The target is an opioid growth factor receptor-related protein from Gammaproteobacteria, and the sequence used may be just one domain of it.

Target sequence: HFWLEHDHKYIQVLFPIDEGTKFNQHAPLVTQADREAFANSEELRIAHLKVLDLLLDFWGLQRDGCEISSLLELSPANHVWLKSHDHNQLRLTRAIRSLYLLGNEQIAANLCDFLVAAARETGMVSDKTVEYWRNALKG

The site combines helical residues, including W3, K9, Y10, V13, L14, F38, A47 and V51, with loop residues such as F2, P16, H26 and P28. It is largely nonpolar, with scattered polar and charged groups. The binder is a 117-residue nanobody, numbered sequentially along its chain rather than by an antibody scheme.

Starting design: QVQLQESGGGLVQPGGSLRLSCAASGSVSDLKLMGWYRQAPGKQREPVAISTFAGFTYYAEPVKGRFTISRDNAQNKVYLQMNSLKPEDTAVYYCWLHQLERDEESWGQGTQVTVSS

Predicted complex (target, then binder):
Amino acid sequence: HFWLEHDHKYIQVLFPIDEGTKFNQHAPLVTQADREAFANSEELRIAHLKVLDLLLDFWGLQRDGCEISSLLELSPANHVWLKSHDHNQLRLTRAIRSLYLLGNEQIAANLCDFLVAAARETGMVSDKTVEYWRNALKG
Amino acid sequence: QVQLQESGGGLVQPGGSLRLSCAASGSVSDLKLMGWYRQAPGKQREPVAISTFAGFTYYAEPVKGRFTISRDNAQNKVYLQMNSLKPEDTAVYYCWLHQLERDEESWGQGTQVTVSS
């Protein structure tokens, strides 16, 4: 999991979204053709979820079907994103958005719901981050 | 075990083109990244271009618009088309494959690209 902490290129390539960033204006952008290709290909959607499962493991989470859960107690020791600020909070936003755009809307929504509930239960995540997570499902 | 074999390097004048090829053999997983890194003398090895199993691509800023990565998933090959080459592109180019589930990287032996007048 070392590469996830130190190489932002991986997250941008594995979870492309419909807008670039100031740090990488040339990140791959999801087009309408990409959305249609994923909508029409169960194989592509499944592959995307396999990548999600690797990242979920790194984030202290798991997926069963459409459901997101944690086998471990919610804590910063088990969940790197449970703190006031962490780059993984933005990576989670990107994952939610990419899954939503590319044909896994229910899983994106369930991931968002889990994260929001965890933020509320622990009080460790800022309201701004929760807003970013929720906004990833819009549009 | 995955083995990577590069080809296509060489000497080229500024503004020229080269096409690198890499073939992967052995037990290659479906969930992988393939691509190219390079190392110039006295510098750290850096990513150049990366392709995902879904066809999305990453390019390092200095090569964007000039280099194009492509892959043949059926034959486990990856290619790098390098256009408008500059002296700054001079480096050893390494084929790279990352099997994500095992967090296991494989590297080719490298092929020299030299851009010089």

Initially, the binder's CDR1 touches target Y10, K50 and V51, its CDR2 spans V13, P16, F38 and their neighbors, and its CDR3 reaches W3, Y10 and L54. Each mutant is made from, and compared with, the best design so far, called the working design. All structures and effects described here are computed predictions, with no experimental testing.

## Mutant 1: A54F and T57A

In CDR2, binder A54 touches target F38, while binder T57 only grazes target V13 and P28. The pair of substitutions is predicted to be advantageous and is carried forward.

F54 reaches target L14 and H48 as well as F38, whereas A57 just brushes P28. The ring probably fills nonpolar space that a methyl group leaves empty, although its effect is not separated from that of T57A.

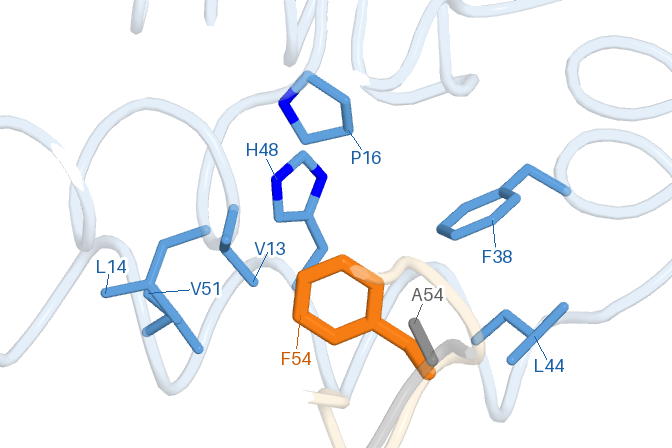
A54F beside target L14, F38 and H48, with the old side chain gray, the new one orange and target residues blue. Each close-up shows one of several predicted models, with close polar atoms joined by dashes; the text counts only contacts that most of the models share.

## Mutant 2: T52I and D103G

Binder T52 in CDR2 rests against target V13, and binder D103 in CDR3 has no persistent partner in the current model. Predicted affinity falls, so the working design is unchanged.

I52 still meets target V13, and G103 skims W3. Binder F54 and L100 even gain contacts with target A47 and L14, respectively, so the contacts do not explain the decline. Isoleucine may be too bulky at 52, or glycine may loosen CDR3.

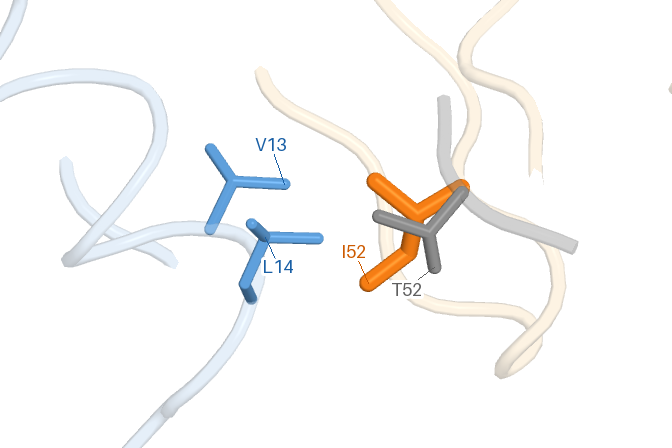
T52I beside target V13 and L14.

## Mutant 3: H98L

Binder H98 in CDR3 lies against target Y10 and hydrogen-bonds to it. With leucine in its place, predicted affinity rises, and this mutant becomes the working design.

L98 gives up the hydrogen bond but touches both target W3 and Y10. Binder L33 and T52 now reach target L14, and the backbone of binder L100 hydrogen-bonds to target W3. This lone substitution suggests that a nonpolar fit against the two rings is worth more than histidine's polar bond.

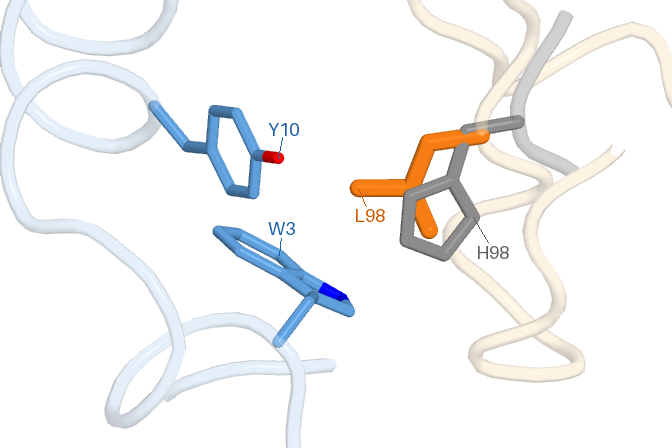
H98L with target W3 and Y10.

## Mutant 4: Y58H and L100I

Binder Y58 in CDR2 contacts target K9 and H26. Binder L100 in CDR3 touches target W3 and L14, with a backbone hydrogen bond to W3. Together the substitutions are predicted to be severely damaging, and neither is kept.

The mutant cannot be placed reliably on the target, so its contacts are unknown. Histidine offers a smaller, more polar ring, and isoleucine branches next to a backbone that was making a hydrogen bond. Either could be responsible.

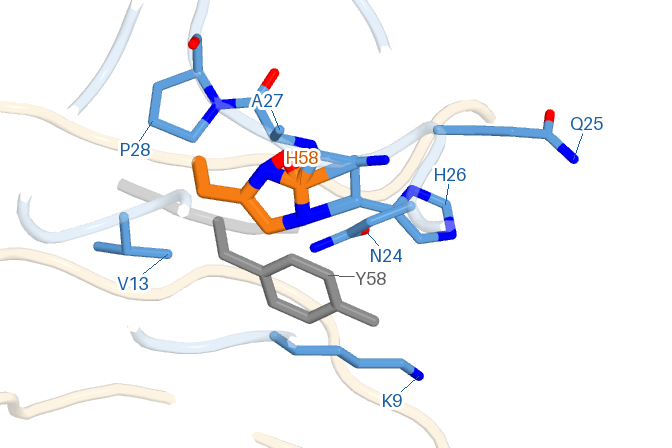
Y58H near target K9, H26 and P28.

## Mutant 5: F56L and L98F

Binder F56 in CDR2 sits among target P16, P28, V30, D34, F38 and L102, while binder L98 meets target W3 and Y10. Predicted affinity falls sharply, and the mutant is discarded.

L56 retains only target P16, and F98 only W3. Binder T52 loses target L14, and the backbone bond from binder L100 to target W3 disappears. Leucine seems too small for the pocket around 56, and phenylalanine may fit poorly at 98, so simply being hydrophobic appears insufficient.

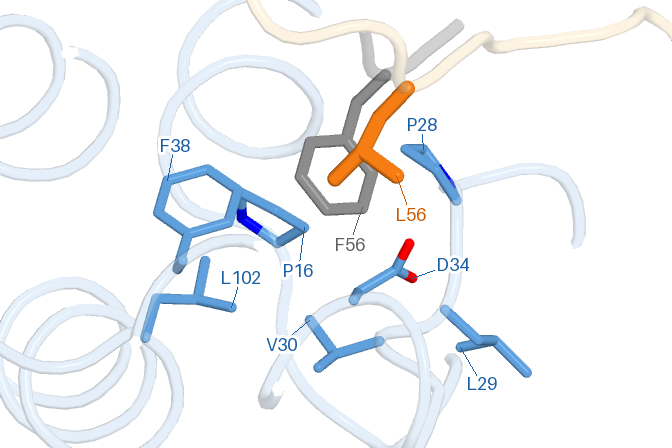
F56L among target P16, P28, V30, D34, F38 and L102.

## Mutant 6: I50D and F54W

Both positions are in CDR2, where binder I50 touches target K9 and binder F54 touches target L14, F38 and H48. The combination is predicted to be damaging and is not retained.

D50 forms a salt bridge with target K9, and W54 extends to A47 and V51. Binder L33 and L100 also gain contacts, but binder F53 loses target V51, and binder D103 loses a hydrogen bond to the target W3 backbone. Stripping water from the aspartate may cost more than the salt bridge returns, or the larger ring may displace its neighbors.

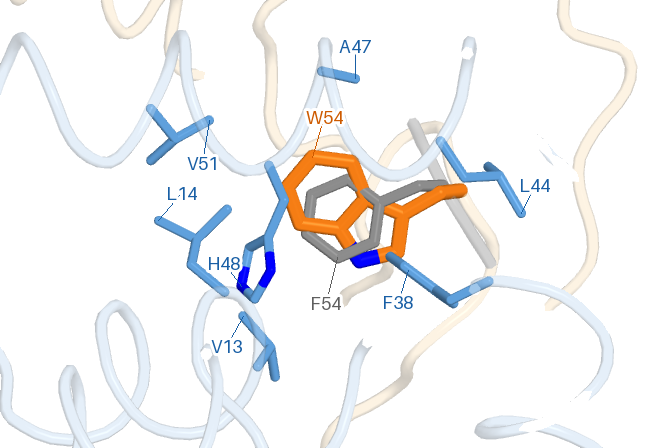
F54W among target L14, F38, A47, H48 and V51.

## Mutant 7: D103V and E105M

In CDR3, binder D103 now touches target F2 and W3 and hydrogen-bonds to their backbone. Binder E105 only grazes target H6 and Y10. A large fall in predicted affinity follows, leaving the working design as it is.

V103 and M105 both touch target W3, but the hydrogen bonds from positions 103 and 100 are gone. Binder T52 and E61 also lose target L14 and H26, respectively. Valine's side chain cannot bond to backbone groups, which may matter here, though methionine could share the blame.

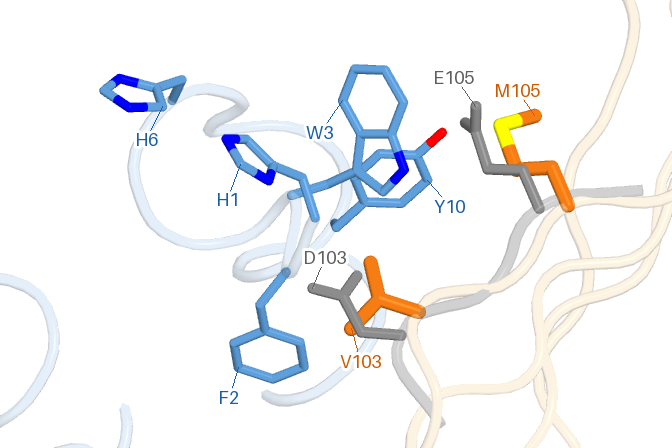
D103V and E105M near target F2, W3, H6 and Y10.

## Mutant 8: F53D, F56Y and L100F

Binder F53 in CDR2 covers target A47 and V51. Binder F56 occupies the pocket around target P16 and F38, and binder L100 lies against target W3 and L14. The set is predicted to be highly damaging and is dropped.

No dependable binding mode emerges. The substitutions put a charge against a nonpolar patch, add a hydroxyl in a mostly nonpolar pocket and enlarge a CDR3 contact residue. Any of these could disrupt the fit.

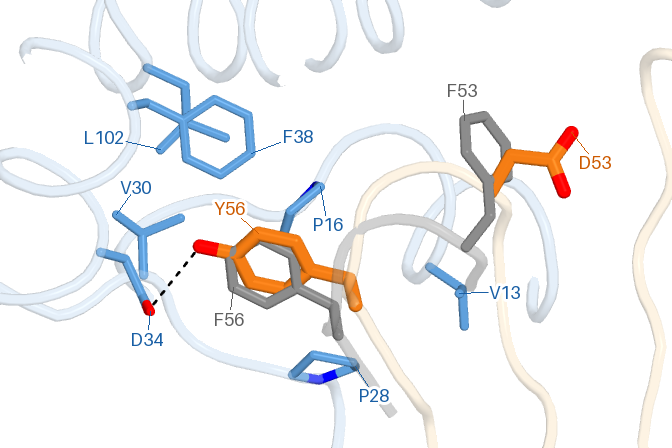
F56Y and F53D, with target residues including P16, P28 and F38.

## Mutant 9: T52S and Y58W

Binder T52 contacts target V13 and L14, and binder Y58 contacts target K9 and H26. Predicted affinity rises, and both substitutions join the working design.

S52 stays against target V13 and hydrogen-bonds to its backbone, while W58 lies against K9. Binder L33 and F56 gain target V13 and binder I50 gains Y10, although F56 loses V30. The smaller serine may let CDR2 settle closer, and tryptophan offers a broad face to the lysine's aliphatic stem. Their contributions are not separated.

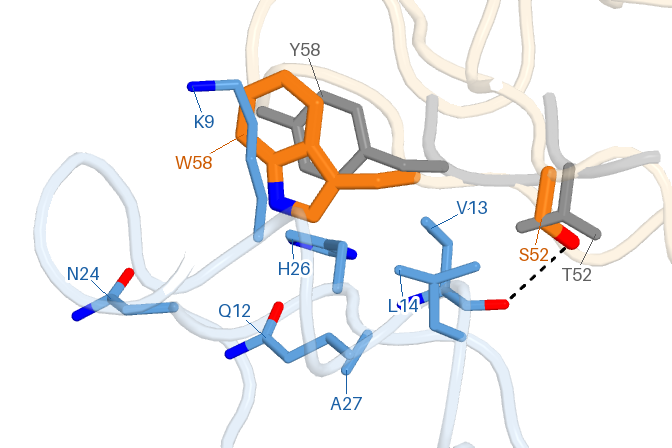
Y58W and T52S with target K9, V13, L14 and H26.

## Mutant 10: S29L and D103S

Binder S29 in CDR1 makes no lasting contact. Binder D103 touches target F2 and W3 and hydrogen-bonds to the F2 backbone. The pair is predicted to be tolerated, with no clear gain, and is not adopted.

L29 likewise finds no partner, and binder I50 loses target Y10. S103 touches target W3 and bonds to its backbone, apparently replacing one polar link with another.

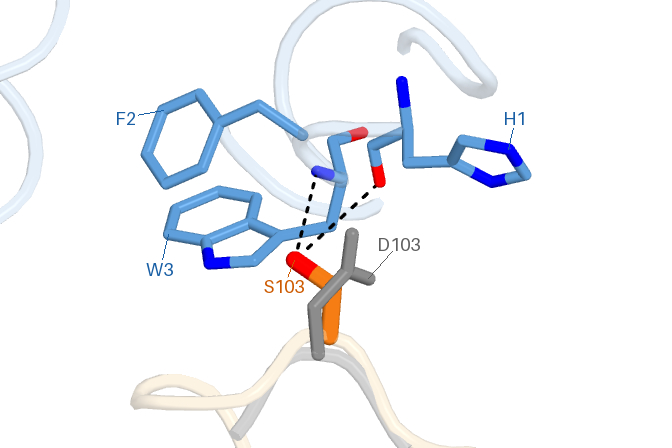
D103S, from the double mutant, beside target H1, F2 and W3.

## Mutant 11: D103S

Here binder D103, with its contacts to target F2 and W3 and its bond to the F2 backbone, is replaced alone. Predicted affinity is essentially level, and the working design keeps aspartate.

S103 touches both target residues and hydrogen-bonds to the W3 backbone, while binder I50 again loses target Y10. The negative charge therefore seems dispensable when a hydroxyl takes its place. The similar result with and without S29L suggests that this substitution does little.

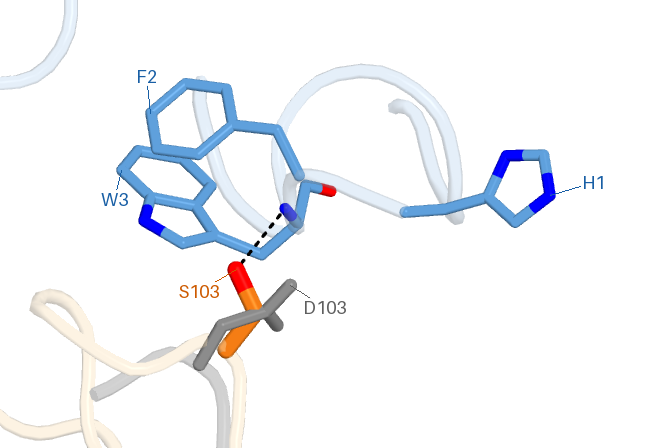
D103S alone, beside target H1, F2 and W3.

## Mutant 12: L33G, F56Y and Y59S

Binder L33 in CDR1 rests on target Y10, V13 and L14. Binder F56 contacts target V13, P16, P28, D34, F38 and L102, and binder Y59 in CDR2 just brushes target H26. Predicted affinity falls steeply, and none of the substitutions is kept.

The position of this mutant on the target is too uncertain to assign contacts. Glycine removes a central nonpolar side chain, a plausible cause. F56Y also appears in mutant 8, which makes it suspect, but it is never tested alone.

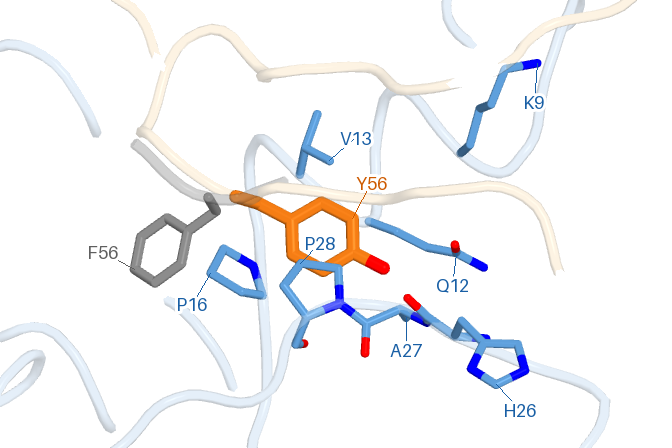
F56Y near target V13, P16 and P28, with the mutant superimposed on the earlier design's pose.

## Mutant 13: I50Y and F54E

Binder I50 touches target K9 and Y10, and binder F54 nestles among target L14, F38, A47 and H48. These substitutions are predicted to be strongly damaging and are set aside.

Y50 keeps its partners and adds a hydrogen bond to target D7. E54 stays near target F38 and bonds to the H48 backbone, but loses L14 and A47. Binder L33 and S52 lose their contact and hydrogen bond, respectively, with target V13, and framework P47 of the binder loses target K9. The new polar bonds probably cannot repay a charge in a nonpolar pocket, and tyrosine may also crowd position 50.

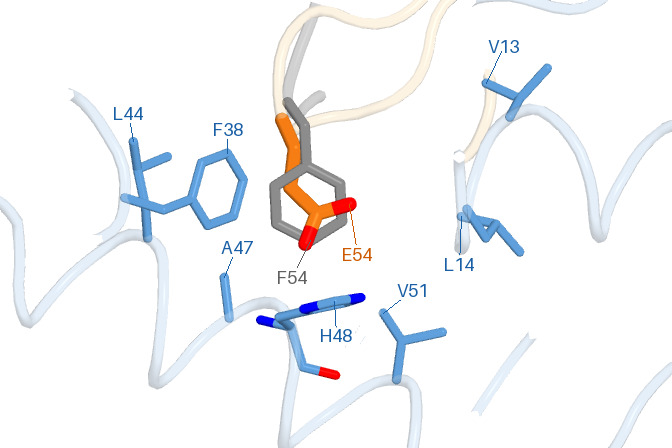
F54E among target L14, F38, A47 and H48.

## Mutant 14: L33V and D103A

Binder L33 spans target Y10, V13 and L14, while binder D103 touches target F2 and W3 and bonds to the F2 backbone. Predicted affinity falls, so the working design stands.

V33 reaches only target L14, and A103 merely skims W3, although binder I50 gains V13. Valine is probably too short to cover the helix face, and alanine lacks a hydrogen-bonding side chain. Both may contribute.

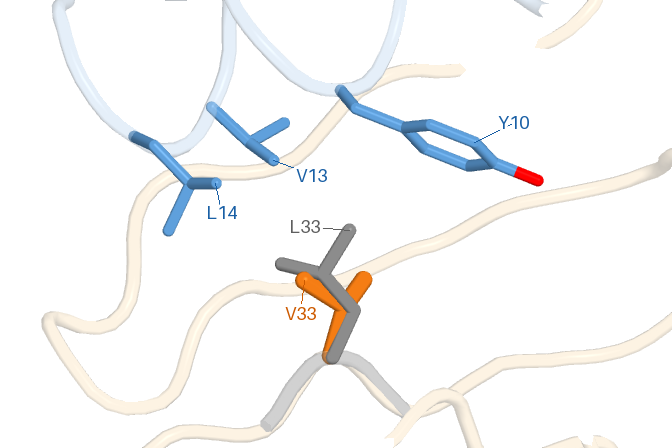
L33V with target Y10, V13 and L14.

## Mutant 15: K32N, L33I and D103S

Binder K32 in CDR1 has no stable partner. Binder L33 meets target Y10, V13 and L14, and binder D103 adjoins target F2 and W3, bonding to the F2 backbone. The combination is predicted to be advantageous and becomes the working design.

N32 still has no regular contact, I33 keeps all of leucine's partners, and S103 bonds to the target W3 backbone. Binder I50, S52 and F54 gain target V13, L14 and L44, respectively. Since D103S alone is predicted to be neutral, the gain may come from CDR1, perhaps through closer seating against the helix, but K32N and L33I cannot be distinguished.

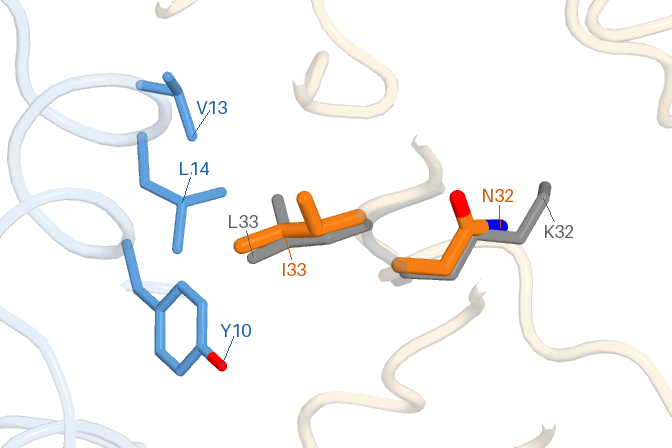
L33I and K32N near target Y10, V13 and L14.

## Final design and target preferences

Mutant 15 is the best design overall, with a confidently modelled interface and a predicted affinity far above the starting design's. It carries K32N, L33I, T52S, A54F, T57A, Y58W, H98L and D103S.

Final design: QVQLQESGGGLVQPGGSLRLSCAASGSVSDLNIMGWYRQAPGKQREPVAISSFFGFAWYAEPVKGRFTISRDNAQNKVYLQMNSLKPEDTAVYYCWLLQLERSEESWGQGTQVTVSS

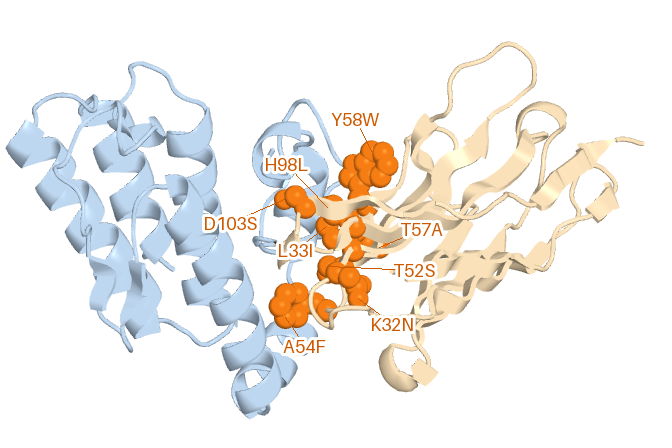
The final complex, with the target pale blue, the binder pale orange and the side chains that differ from the start shown as orange spheres.

The predictions favor a closely fitted nonpolar interface centered on target Y10, V13 and L14. Binder position 33 suits isoleucine or leucine, with isoleucine beside it at 50. Phenylalanines at binder 53, 54 and 56 cover, respectively, target A47 and V51, the pocket by L14, F38 and H48, and the pocket by P16 and P28. Tryptophan at binder 58 lies along target K9, and leucines at 98 and 100 engage target W3. Only the preference for leucine over histidine at 98 is shown to be a gain by a single substitution.

Small polar side chains are favored where the target offers backbone groups: serine at binder 52 for target V13, and serine or aspartate at binder 103 for target F2 and W3. The predictions discourage acidic residues at binder 50, 53 and 54, shorter side chains at 33, replacement of F56 or L100, and loss of the hydrogen-bonding group at 103, although these cautions all come from combined substitutions. Added bulk, a new salt bridge or an extra hydrogen bond is not expected to help if it disturbs the surrounding nonpolar fit.